Client: A proline, separated from another by a lone glycine, stands out at this site on a cupin domain-containing protein from Actinomycetes.

The target is: MRTLALRGGARVAVVPAEWCDAFGVVIRGRVQLELRDSEPGPILGRGAGFWLRGTGVRALRNPGRRTAKVRVVTPGPARSPASRGTL

The starting antibody Fv is: VH: QVQLQQSGPRLVRPSQTLSLTCAISGDSSTFKVAAWSWIRQSPSRGLEWLGRTPPMFLGDNKYAVSVESRITVNPDTSRNQFTLQLNSVTPEDTALYYCARHRYTYDLASYLGYWGQGTLVTVSS VL: QSALTQPASVSGSPGQSITISCTGTSSNNIGGKSVHWYQQHPDKAPKVLLYETNKRPSGVSSRFSGSKSGNTASLTISGLQAEDQADYHCQSYDSSGNPVFGGGTKLTVL

Predicted starting complex, target first:
């Protein structure tokens, strides 16, 4: 689990390998999706969770002036410590 | 480009359910990331927004107060379609029905940027 | 009956300028809200003409302009042409943020 921070006006490219198995949650501010051909996409507010797999989203953008934050959650490799005892 | 093709019956009897389908072609990858609406048009009411599915299906559908007790909009991602169901119709539901895709702007707004061809539905016995 | 008030019809001659108004009601004040305009030719779906009061999508002529003052938005068409003969709809939002439309204005080019 990591936090992606976007300063006001920032744009972060969507790298498919980083997002194909990741779930995002906006925890501060707003994030606007950017589609193909630089088409603006929907704006996601605080509390919005999202999957980008297969969507064609090309970037995340902070349309606001204050830093936005996205919590990025990747499902663990099957498990943690325990991986339940088999590690 | 993106095209919205509507289908469904054009004649519905009073008290039945009106059911229409909007199929999206051209770019199926955008289906989940857009918001989709149904709008109807009649001489007495003009254009009337009925309901919307949110992008990414984040949150609940929103419906106009005038129909919220009778309407359901159902997305189907596997077929790139969404449907309108309007229960217990009366002749006052006779209208030209449109589906539409919202288009966002960088100024944090959206407008109805892509429209289906329209389906005239008559509610009559 | 419509959520926003528009004149039912307006007319003008080729080359003239005309203005179509869109006024909020007590239930649907538009003073602090976005207003969009749609053009609809006979037997066709509406097509966005202006968004956010005065912004033109790519491909829309600069003869179309918009403004808003208080509770009234205006669409102005300068250099009127026969192809401008159509219905014009304004759209804004109710207090819950849901789309609401004006009753529409039929423009006749004489």
């Amino acid at each position: 689990m990591r936090t992606l921070a976007l300063r006001g006006g920032a744009r972060v490219a969507v790298v498919p390998a980083e997002w194909c198995d990741a779930f995002g949650v906006v925890i501060r501010g707003r994030v606007q999706l950017e589609l193909r051909d630089s088409e603006p996409g929907p704006i996601l507010g605080r509390g919005a969770g999202f999957w980008l797999r297969g969507t064609g989203v090309r970037a995340l953008r902070n349309p606001g002036r204050r830093t936005a934050k996205v919590r990025v959650v990747t499902p663990g490799p099957a498990r943690s410590p325990a991986s339940r005892g088999t590690l | 480009q993106v095209q919205l093709q509507q289908s469904g019956p054009r004649l519905v009897r009073p008290s039945q359910t009106l059911s229409l389908t909007c199929a999206i072609s051209g770019d199926s990858s955008t289906f989940k990331v857009a918001a989709w609406s149904w709008i109807r048009q009649s001489p007495s009411r003009g254009l009337e927004w009925l309901g919307r599915t949110p992008p990414m299906f984040l949150g609940d559908n929103k419906y106009a107060v005038s129909v919220e007790s009778r309407i359901t909009v159902n997305p189907d991602t596997s077929r790139n379609q969404f449907t309108l169901q309007l229960n217990s119709v009366t002749p006052e539901d006779t209208a030209l029905y449109y589906c539409a895709r919202h288009r966002y702007t960088y100024d944090l707004a959206s407008y109805l940027g892509y429209w289906g061809q329209g389906t005239l539905v008559t509610v009559s016995s | 009956q419509s959520a926003l008030t528009q004149p039912a019809s307006v007319s003008g001659s080729p080359g003239q300028s005309i203005t179509i108004s869109c006024t909020g009601t007590s239930s649907n004040n538009i003073g602090g809200k976005s207003v969009h305009w749609y053009q609809q030719h006979p037997d066709k779906a509406p097509k966005v003409l202006l968004y956010e009061t005065n912004k033109r999508p790519s491909g829309v002529s600069s003869r179309f302009s918009g403004s808003k003052s208080g509770n009234t938005a205006s669409l102005t068409i300068s250099g009127l042409q026969a192809e401008d003969q159509a219905d014009y709809h304004c759209q804004s939002y109710d207090s819950s943020g849901n789309p609401v439309f004006g009753g529409g204005t039929k423009l006749t080019v004489l």

Consultant: All structures and binding outcomes here are computed, and none is measured. Binder residues carry HC or LC, for heavy or light chain, and the others belong to the target. Numbering is sequential along each chain.

Client: What comes of HC Leu58Ser in CDR-H2 with HC His102Asp in CDR-H3?

Consultant: The predicted effect is strongly negative. HC Leu58 only grazes Leu44 and Gly49, and HC His102 has no steady partner. The mutant cannot be placed reliably, and those sparse contacts don't explain why.

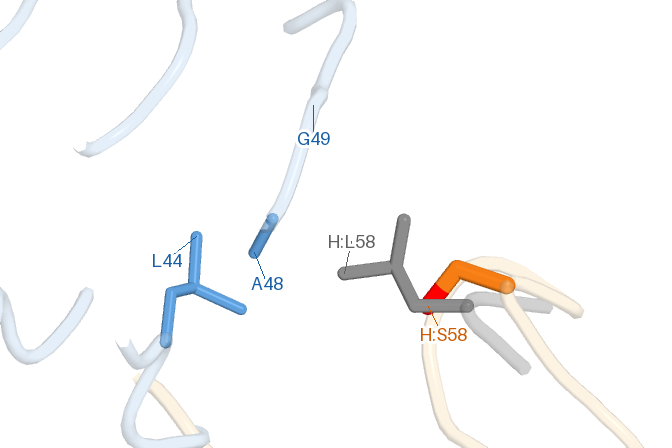
HC Leu58Ser is overlaid on the earlier pose, old side chain gray and new orange, with target Leu44, Ala48 and Gly49 blue. These views use one predicted model apiece and draw its polar contacts as dashes; some don't hold up in repeat predictions, and the text doesn't count them.

Client: And HC Arg103His with HC Thr105Asn, in CDR-H3?

Consultant: They are predicted to impair binding severely. Beforehand, HC Arg103 brushes Glu39 and the HC Thr105 backbone hydrogen-bonds to Gln32; afterwards, no dependable pose emerges. Losing positive charge near Glu39 may contribute.

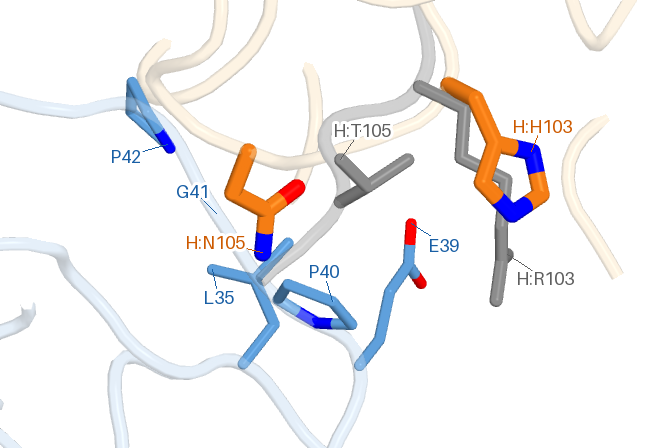
HC Arg103His and Thr105Asn are overlaid near target Glu39 and Pro40.

Client: What about HC Pro54Leu with HC Met56Leu, in CDR-H2?

Consultant: The modelled interface improves greatly, making this mutant the incumbent, the design to build on. HC Leu54 reaches Pro42, taking over from HC Pro55, while HC Leu56 keeps the Phe50 contact. HC Tyr106 trades its Glu34 hydrogen bond for packing against Gln32. Leucines plausibly suit this nonpolar patch, though neither earns the credit alone.

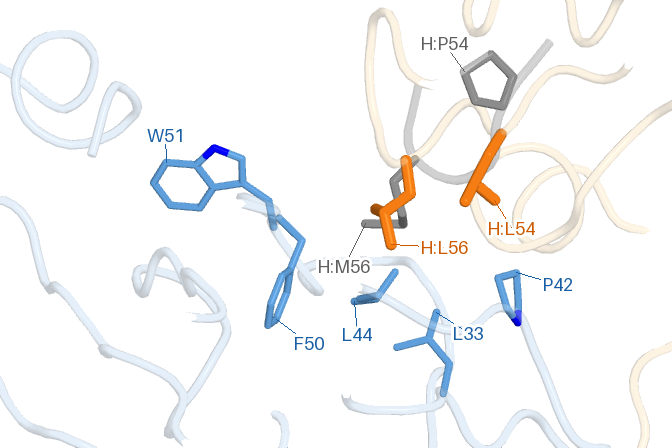
HC Pro54Leu and Met56Leu appear with target Pro42 and Phe50.

Client: How does HC Val33Tyr in CDR-H1 fare with HC Arg101Asn in CDR-H3?

Consultant: It underperforms badly in silico. The pose changes, with HC Tyr33 meeting Leu33 and Pro42 whereas valine lay against Leu35 and Thr55. The HC Arg101 salt bridge to Glu39 disappears. Added bulk or lost charge could be responsible.

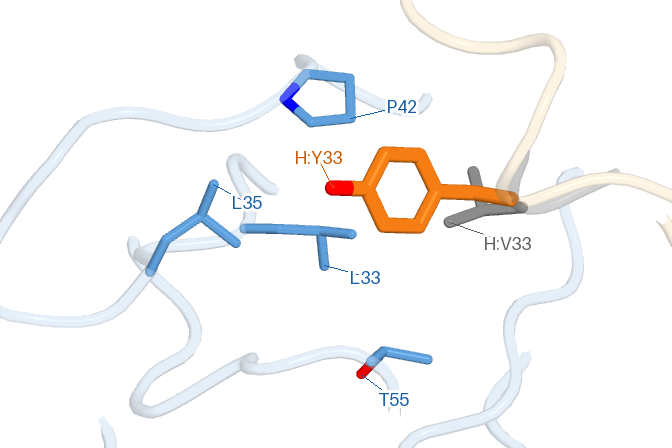
HC Val33Tyr is shown in the new pose with target Leu33, Leu35, Pro42 and Thr55.

Client: And HC Leu56Gly with HC Tyr104Arg?

Consultant: The modelled interface deteriorates sharply, leaving no trustworthy pose. In the incumbent, HC Leu56 covers Phe50 and HC Tyr104 lies along Pro40, Gly41 and Pro42. Glycine and arginine probably cannot replace that nonpolar packing.

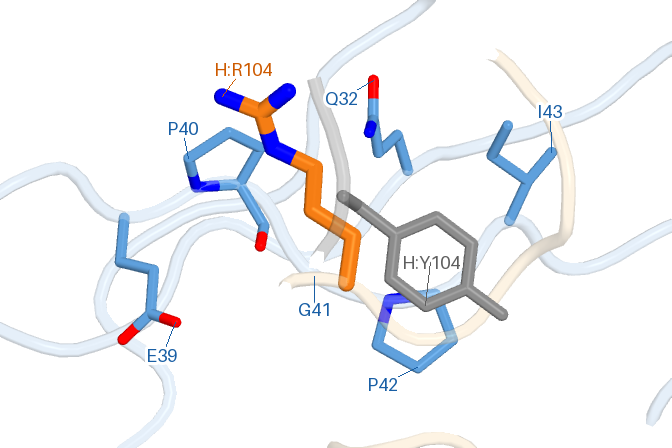
HC Tyr104Arg is overlaid near target Pro40, Gly41 and Pro42.

Client: What of HC Leu56Ile with LC Lys33Tyr in CDR-L1?

Consultant: Predicted binding is about level, so the incumbent stays. HC Ile56, similarly hydrophobic, keeps Phe50 and adds Leu33. Neither residue at LC 33 steadily touches the target.

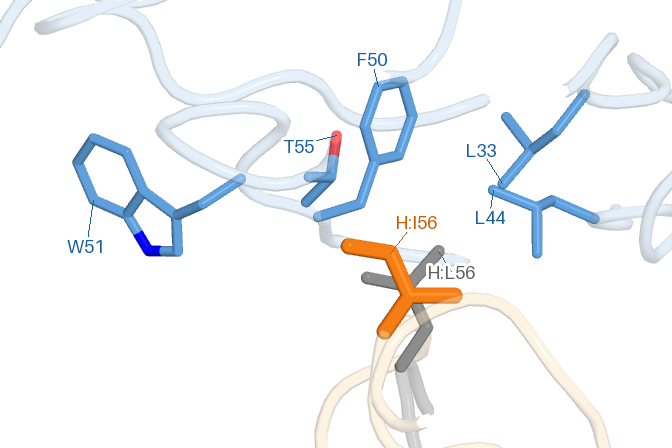
HC Leu56Ile appears with target Leu33 and Phe50.

Client: And HC Leu54Phe with HC Thr105Val?

Consultant: The predicted effect is negative. HC Phe54 reaches Leu44 as well as Pro42, HC Val105 keeps the backbone bond to Gln32, and HC Arg103 settles against Glu39. These contacts don't explain the decline.

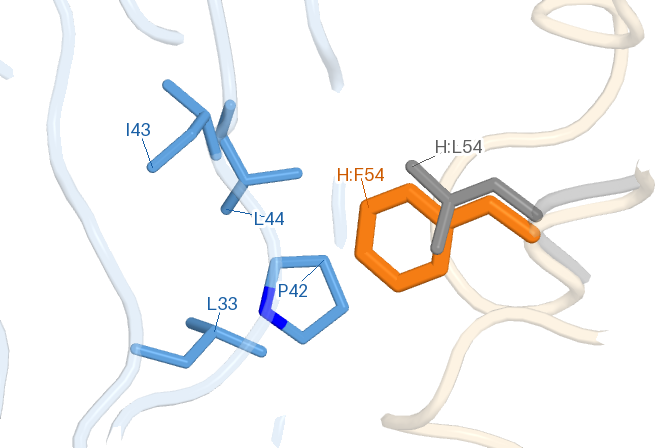
HC Leu54Phe is drawn with target Pro42 and Leu44.

Client: What happens with HC Asp27Ser in CDR-H1 and HC Tyr104Phe?

Consultant: The mutant ties in silico and is not kept. HC Phe104 covers the same Pro40 to Pro42 stretch, suggesting the ring matters more than the hydroxyl. Arg36 loses its salt bridge to HC Asp27 and its hydrogen bond to HC Ser29, apparently at little cost.

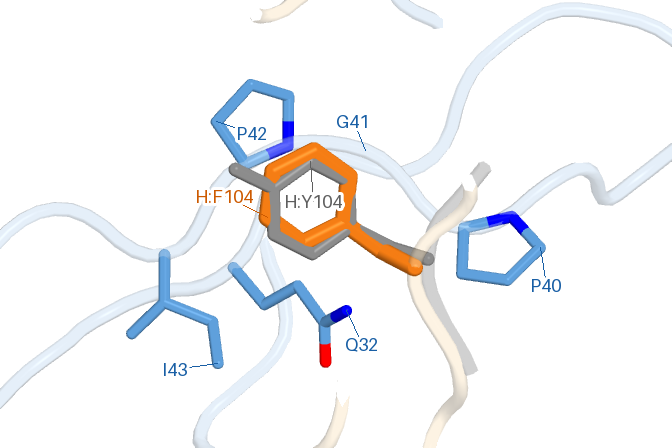
HC Tyr104Phe appears with target Pro40, Gly41 and Pro42.

Client: And HC Asp27Lys with HC Arg101Ile?

Consultant: This pair is predicted to impair binding. The salt bridges to Arg36 and Glu39 vanish and HC Leu54 leaves Pro42, although CDR-H1 gains packing on Leu35 and Pro42. Since losing the Arg36 bridge seems tolerable, I suspect the lost Glu39 pairing, or lysine's positive charge near Arg36.

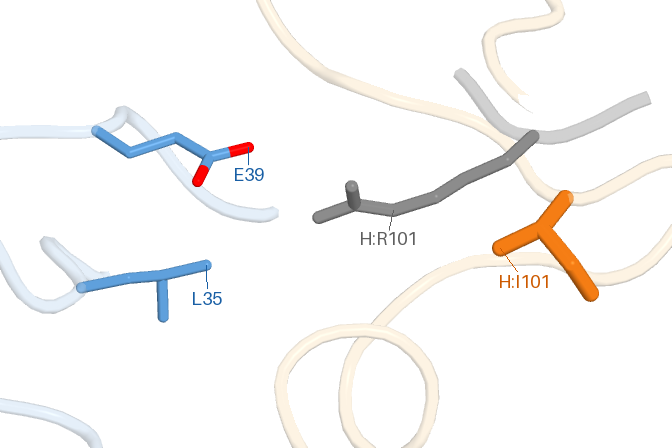
HC Arg101Ile is shown with target Leu35 and Glu39.

Client: What about HC Tyr106Arg with HC Leu108Gly, in CDR-H3?

Consultant: The predicted effect is roughly neutral, and the incumbent remains. HC Tyr106 rests against Gln32, Pro40 and Arg61 and bonds to the Ser38 backbone; arginine instead puts like charge beside Arg61. HC Gly108 gives up Pro63. The contacts don't reveal why this is tolerated.

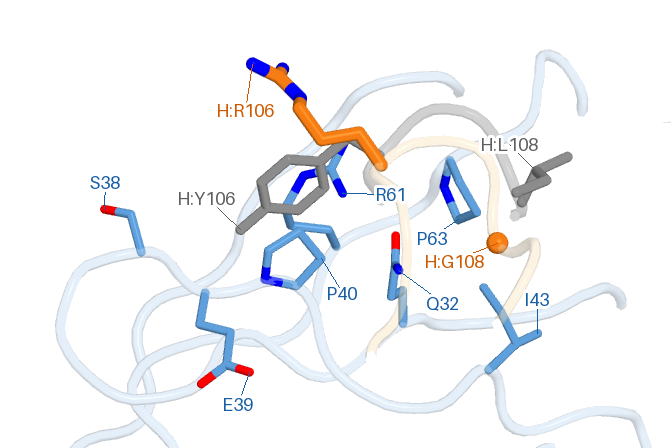
HC Tyr106Arg and Leu108Gly appear with target Pro40, Arg61 and Pro63.

Client: And HC Val33Ala with HC Phe57Ser, in CDR-H1 and CDR-H2?

Consultant: This mutant outperforms in silico and becomes the incumbent. HC Ala33 only skims Leu35 and Thr55, while HC Ser57 exchanges packing on Leu44 and Ala48 for a hydrogen bond to the Gly49 backbone. HC Lys32 and HC Leu56 now meet Thr55, and the latter pairs backbone to backbone with Trp51. Together, the smaller side chains may let both loops settle closer.

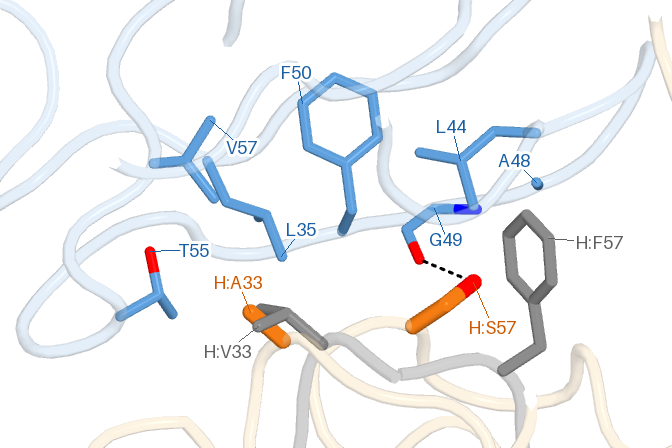
HC Val33Ala and Phe57Ser are drawn with target Leu35, Gly49 and Thr55.

Client: How do HC Asp60Ser, in CDR-H2, and HC Tyr104Lys do?

Consultant: Their predicted effect is heavily negative. HC Ser60 drops faint contacts with Leu44 and Ala48, and HC Leu108 leaves Arg30. HC Lys104 still spans Pro40 to Pro42 and adds Ile43, but a flexible, charged chain probably fits prolines less well than a flat ring.

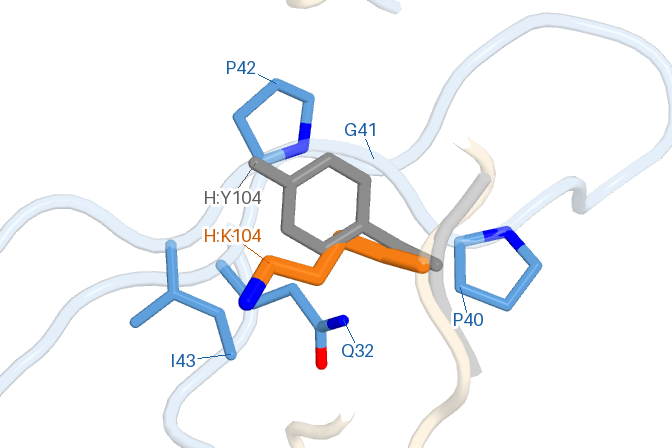
HC Tyr104Lys appears with target Pro40, Pro42 and Ile43.

Client: And HC Tyr104Met with HC Tyr106Lys?

Consultant: The modelled interface deteriorates drastically, with no reliable placement. Both rings that lay against Pro40 are gone, which may leave CDR-H3 without its anchor.

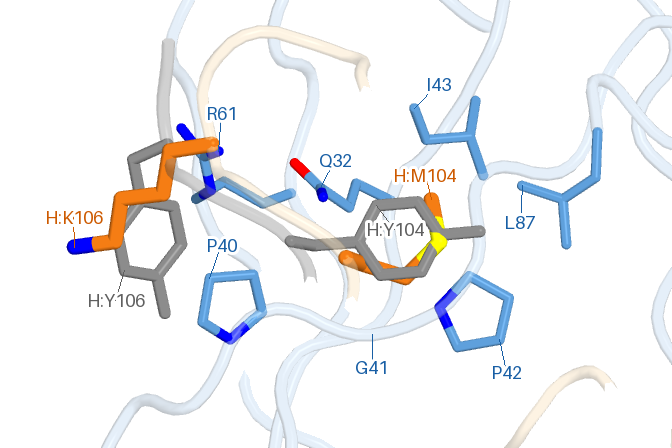
HC Tyr104Met and Tyr106Lys are shown with target Pro40, Pro42 and Arg61.

Client: What follows from HC Ser57Tyr with HC Asp60Met?

Consultant: The mutant underperforms in silico. HC Tyr57 restores aromatic packing on Leu44 and Ala48 but forfeits the Gly49 bond, and HC Met60 finds no partner. CDR-H3 also loses packing on Gln32 and Arg30, so the bulk may disturb the wider fit.

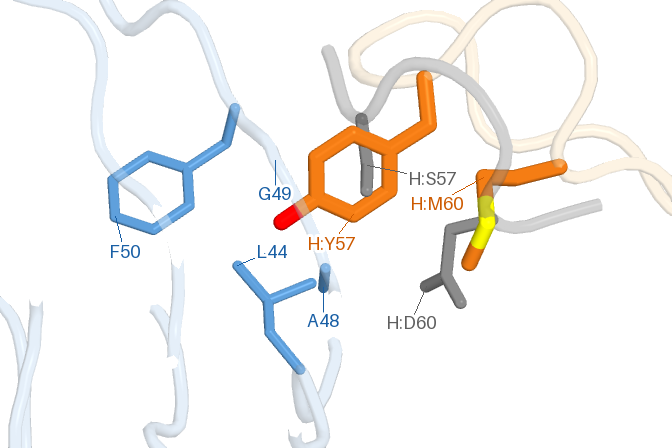
HC Ser57Tyr and Asp60Met appear with target Leu44, Ala48 and Gly49.

Client: And HC Ser57Tyr with HC Leu56Pro instead?

Consultant: That is predicted to impair binding greatly. HC Pro56 loses Leu33, Thr55 and the Trp51 backbone bond, perhaps because proline constrains the loop and lacks an amide hydrogen. HC Tyr57 finds Phe23 and a backbone bond to Gly49, and HC Leu58 gains Leu44 and Phe50, without compensating.

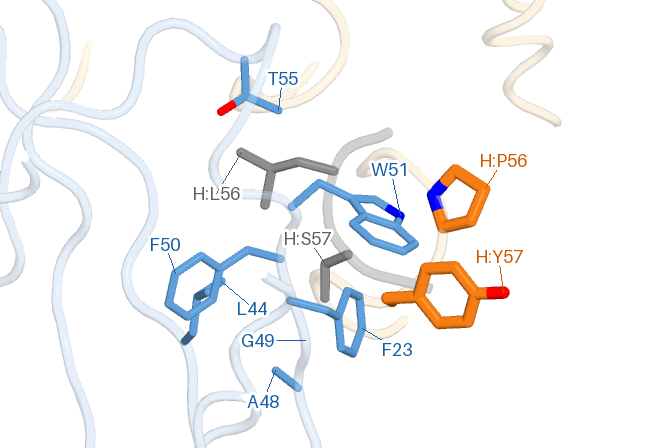
HC Leu56Pro and Ser57Tyr are drawn with target Phe23, Gly49 and Trp51.

Client: What about HC Leu56Ile with HC Arg103Lys?

Consultant: Predicted binding hardly moves, and the incumbent stands. HC Ile56 retains Leu33 and Thr55, though the bonds to Trp51 and Gly49 go. HC Lys103 merely grazes Glu39, where arginine forms a salt bridge. Preserved hydrophobic packing and charge may suffice.

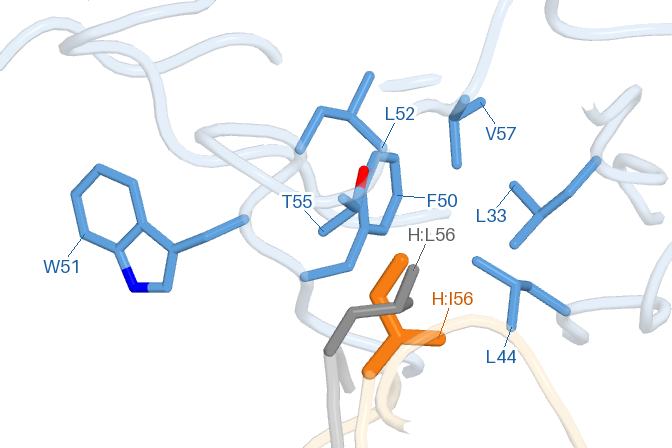
HC Leu56Ile appears with target Leu33, Trp51 and Thr55.

Client: And HC Tyr104Thr with HC Tyr106Arg?

Consultant: The modelled interface deteriorates. HC Thr104 touches Gly41 and Ile43 but neither proline. HC Arg106 keeps Ser38 and Pro40 while sitting near the like-charged Arg61. That arginine is tolerated in an earlier mutant, so losing the HC 104 ring is the likelier cause.

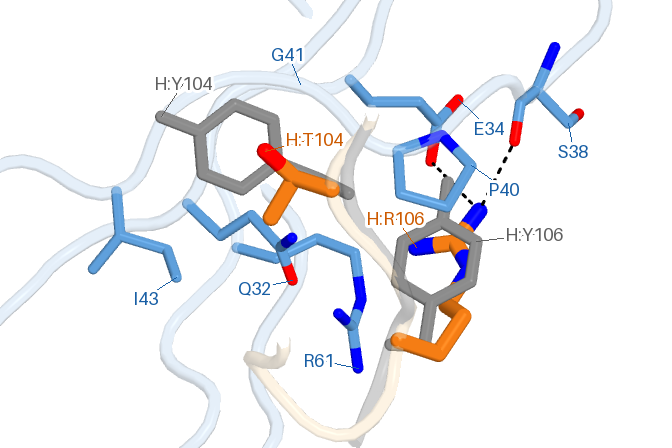
HC Tyr104Thr and Tyr106Arg are shown with target Pro40, Gly41 and Arg61.

Client: How about HC Leu54Ile with HC Thr105Met?

Consultant: They make little difference in silico and are not adopted. HC Ile54 still meets Pro42, and HC Met105 keeps the Gln32 bond, which uses the binder's backbone. The HC Arg103 salt bridge to Glu39 lapses without evident cost.

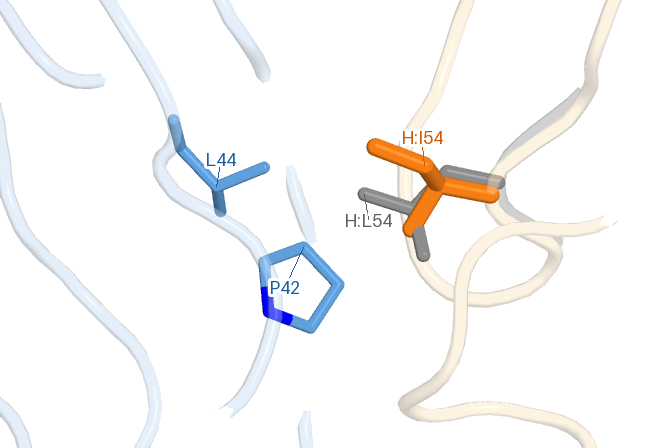
HC Leu54Ile appears with target Pro42 and Leu44.

Client: Which design comes out best?

Consultant: The one carrying HC Val33Ala, Pro54Leu, Met56Leu and Phe57Ser. It far outperforms the start in silico, with a confidently modelled interface.

Its sequence is: VH: QVQLQQSGPRLVRPSQTLSLTCAISGDSSTFKAAAWSWIRQSPSRGLEWLGRTLPLSLGDNKYAVSVESRITVNPDTSRNQFTLQLNSVTPEDTALYYCARHRYTYDLASYLGYWGQGTLVTVSS VL: QSALTQPASVSGSPGQSITISCTGTSSNNIGGKSVHWYQQHPDKAPKVLLYETNKRPSGVSSRFSGSKSGNTASLTISGLQAEDQADYHCQSYDSSGNPVFGGGTKLTVL

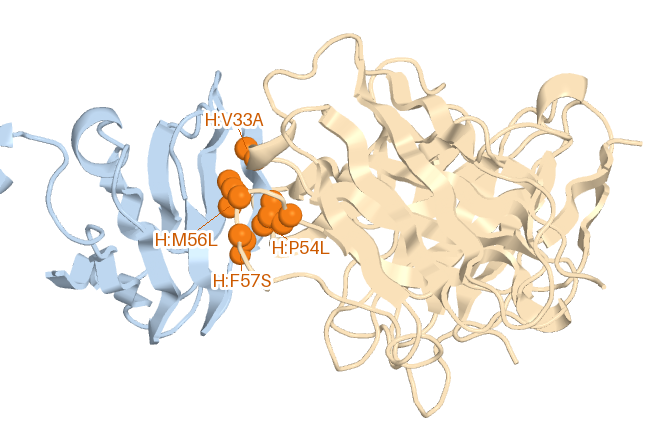
The final complex shows the target pale blue and the binder pale orange, with mutated side chains as orange spheres.

Client: So what does this target want from a binder?

Consultant: The predictions favor an aromatic ring at HC 104 across Pro40 to Pro42, and leucine or isoleucine at HC 54, against Pro42, and HC 56, against Leu33 and Thr55. They also favor small residues together at HC 33 and 57, with serine reaching the Gly49 backbone, and positive charge at HC 101 and 103 toward Glu39. HC 105, 106 and 108 extend the interface but tolerate some changes.

Avoid nonaromatic residues at HC 104, glycine or proline at HC 56, tyrosine at HC 33 or 57, and removing the charge near Glu39. Because every mutation comes paired with another, these single-position preferences remain inferences.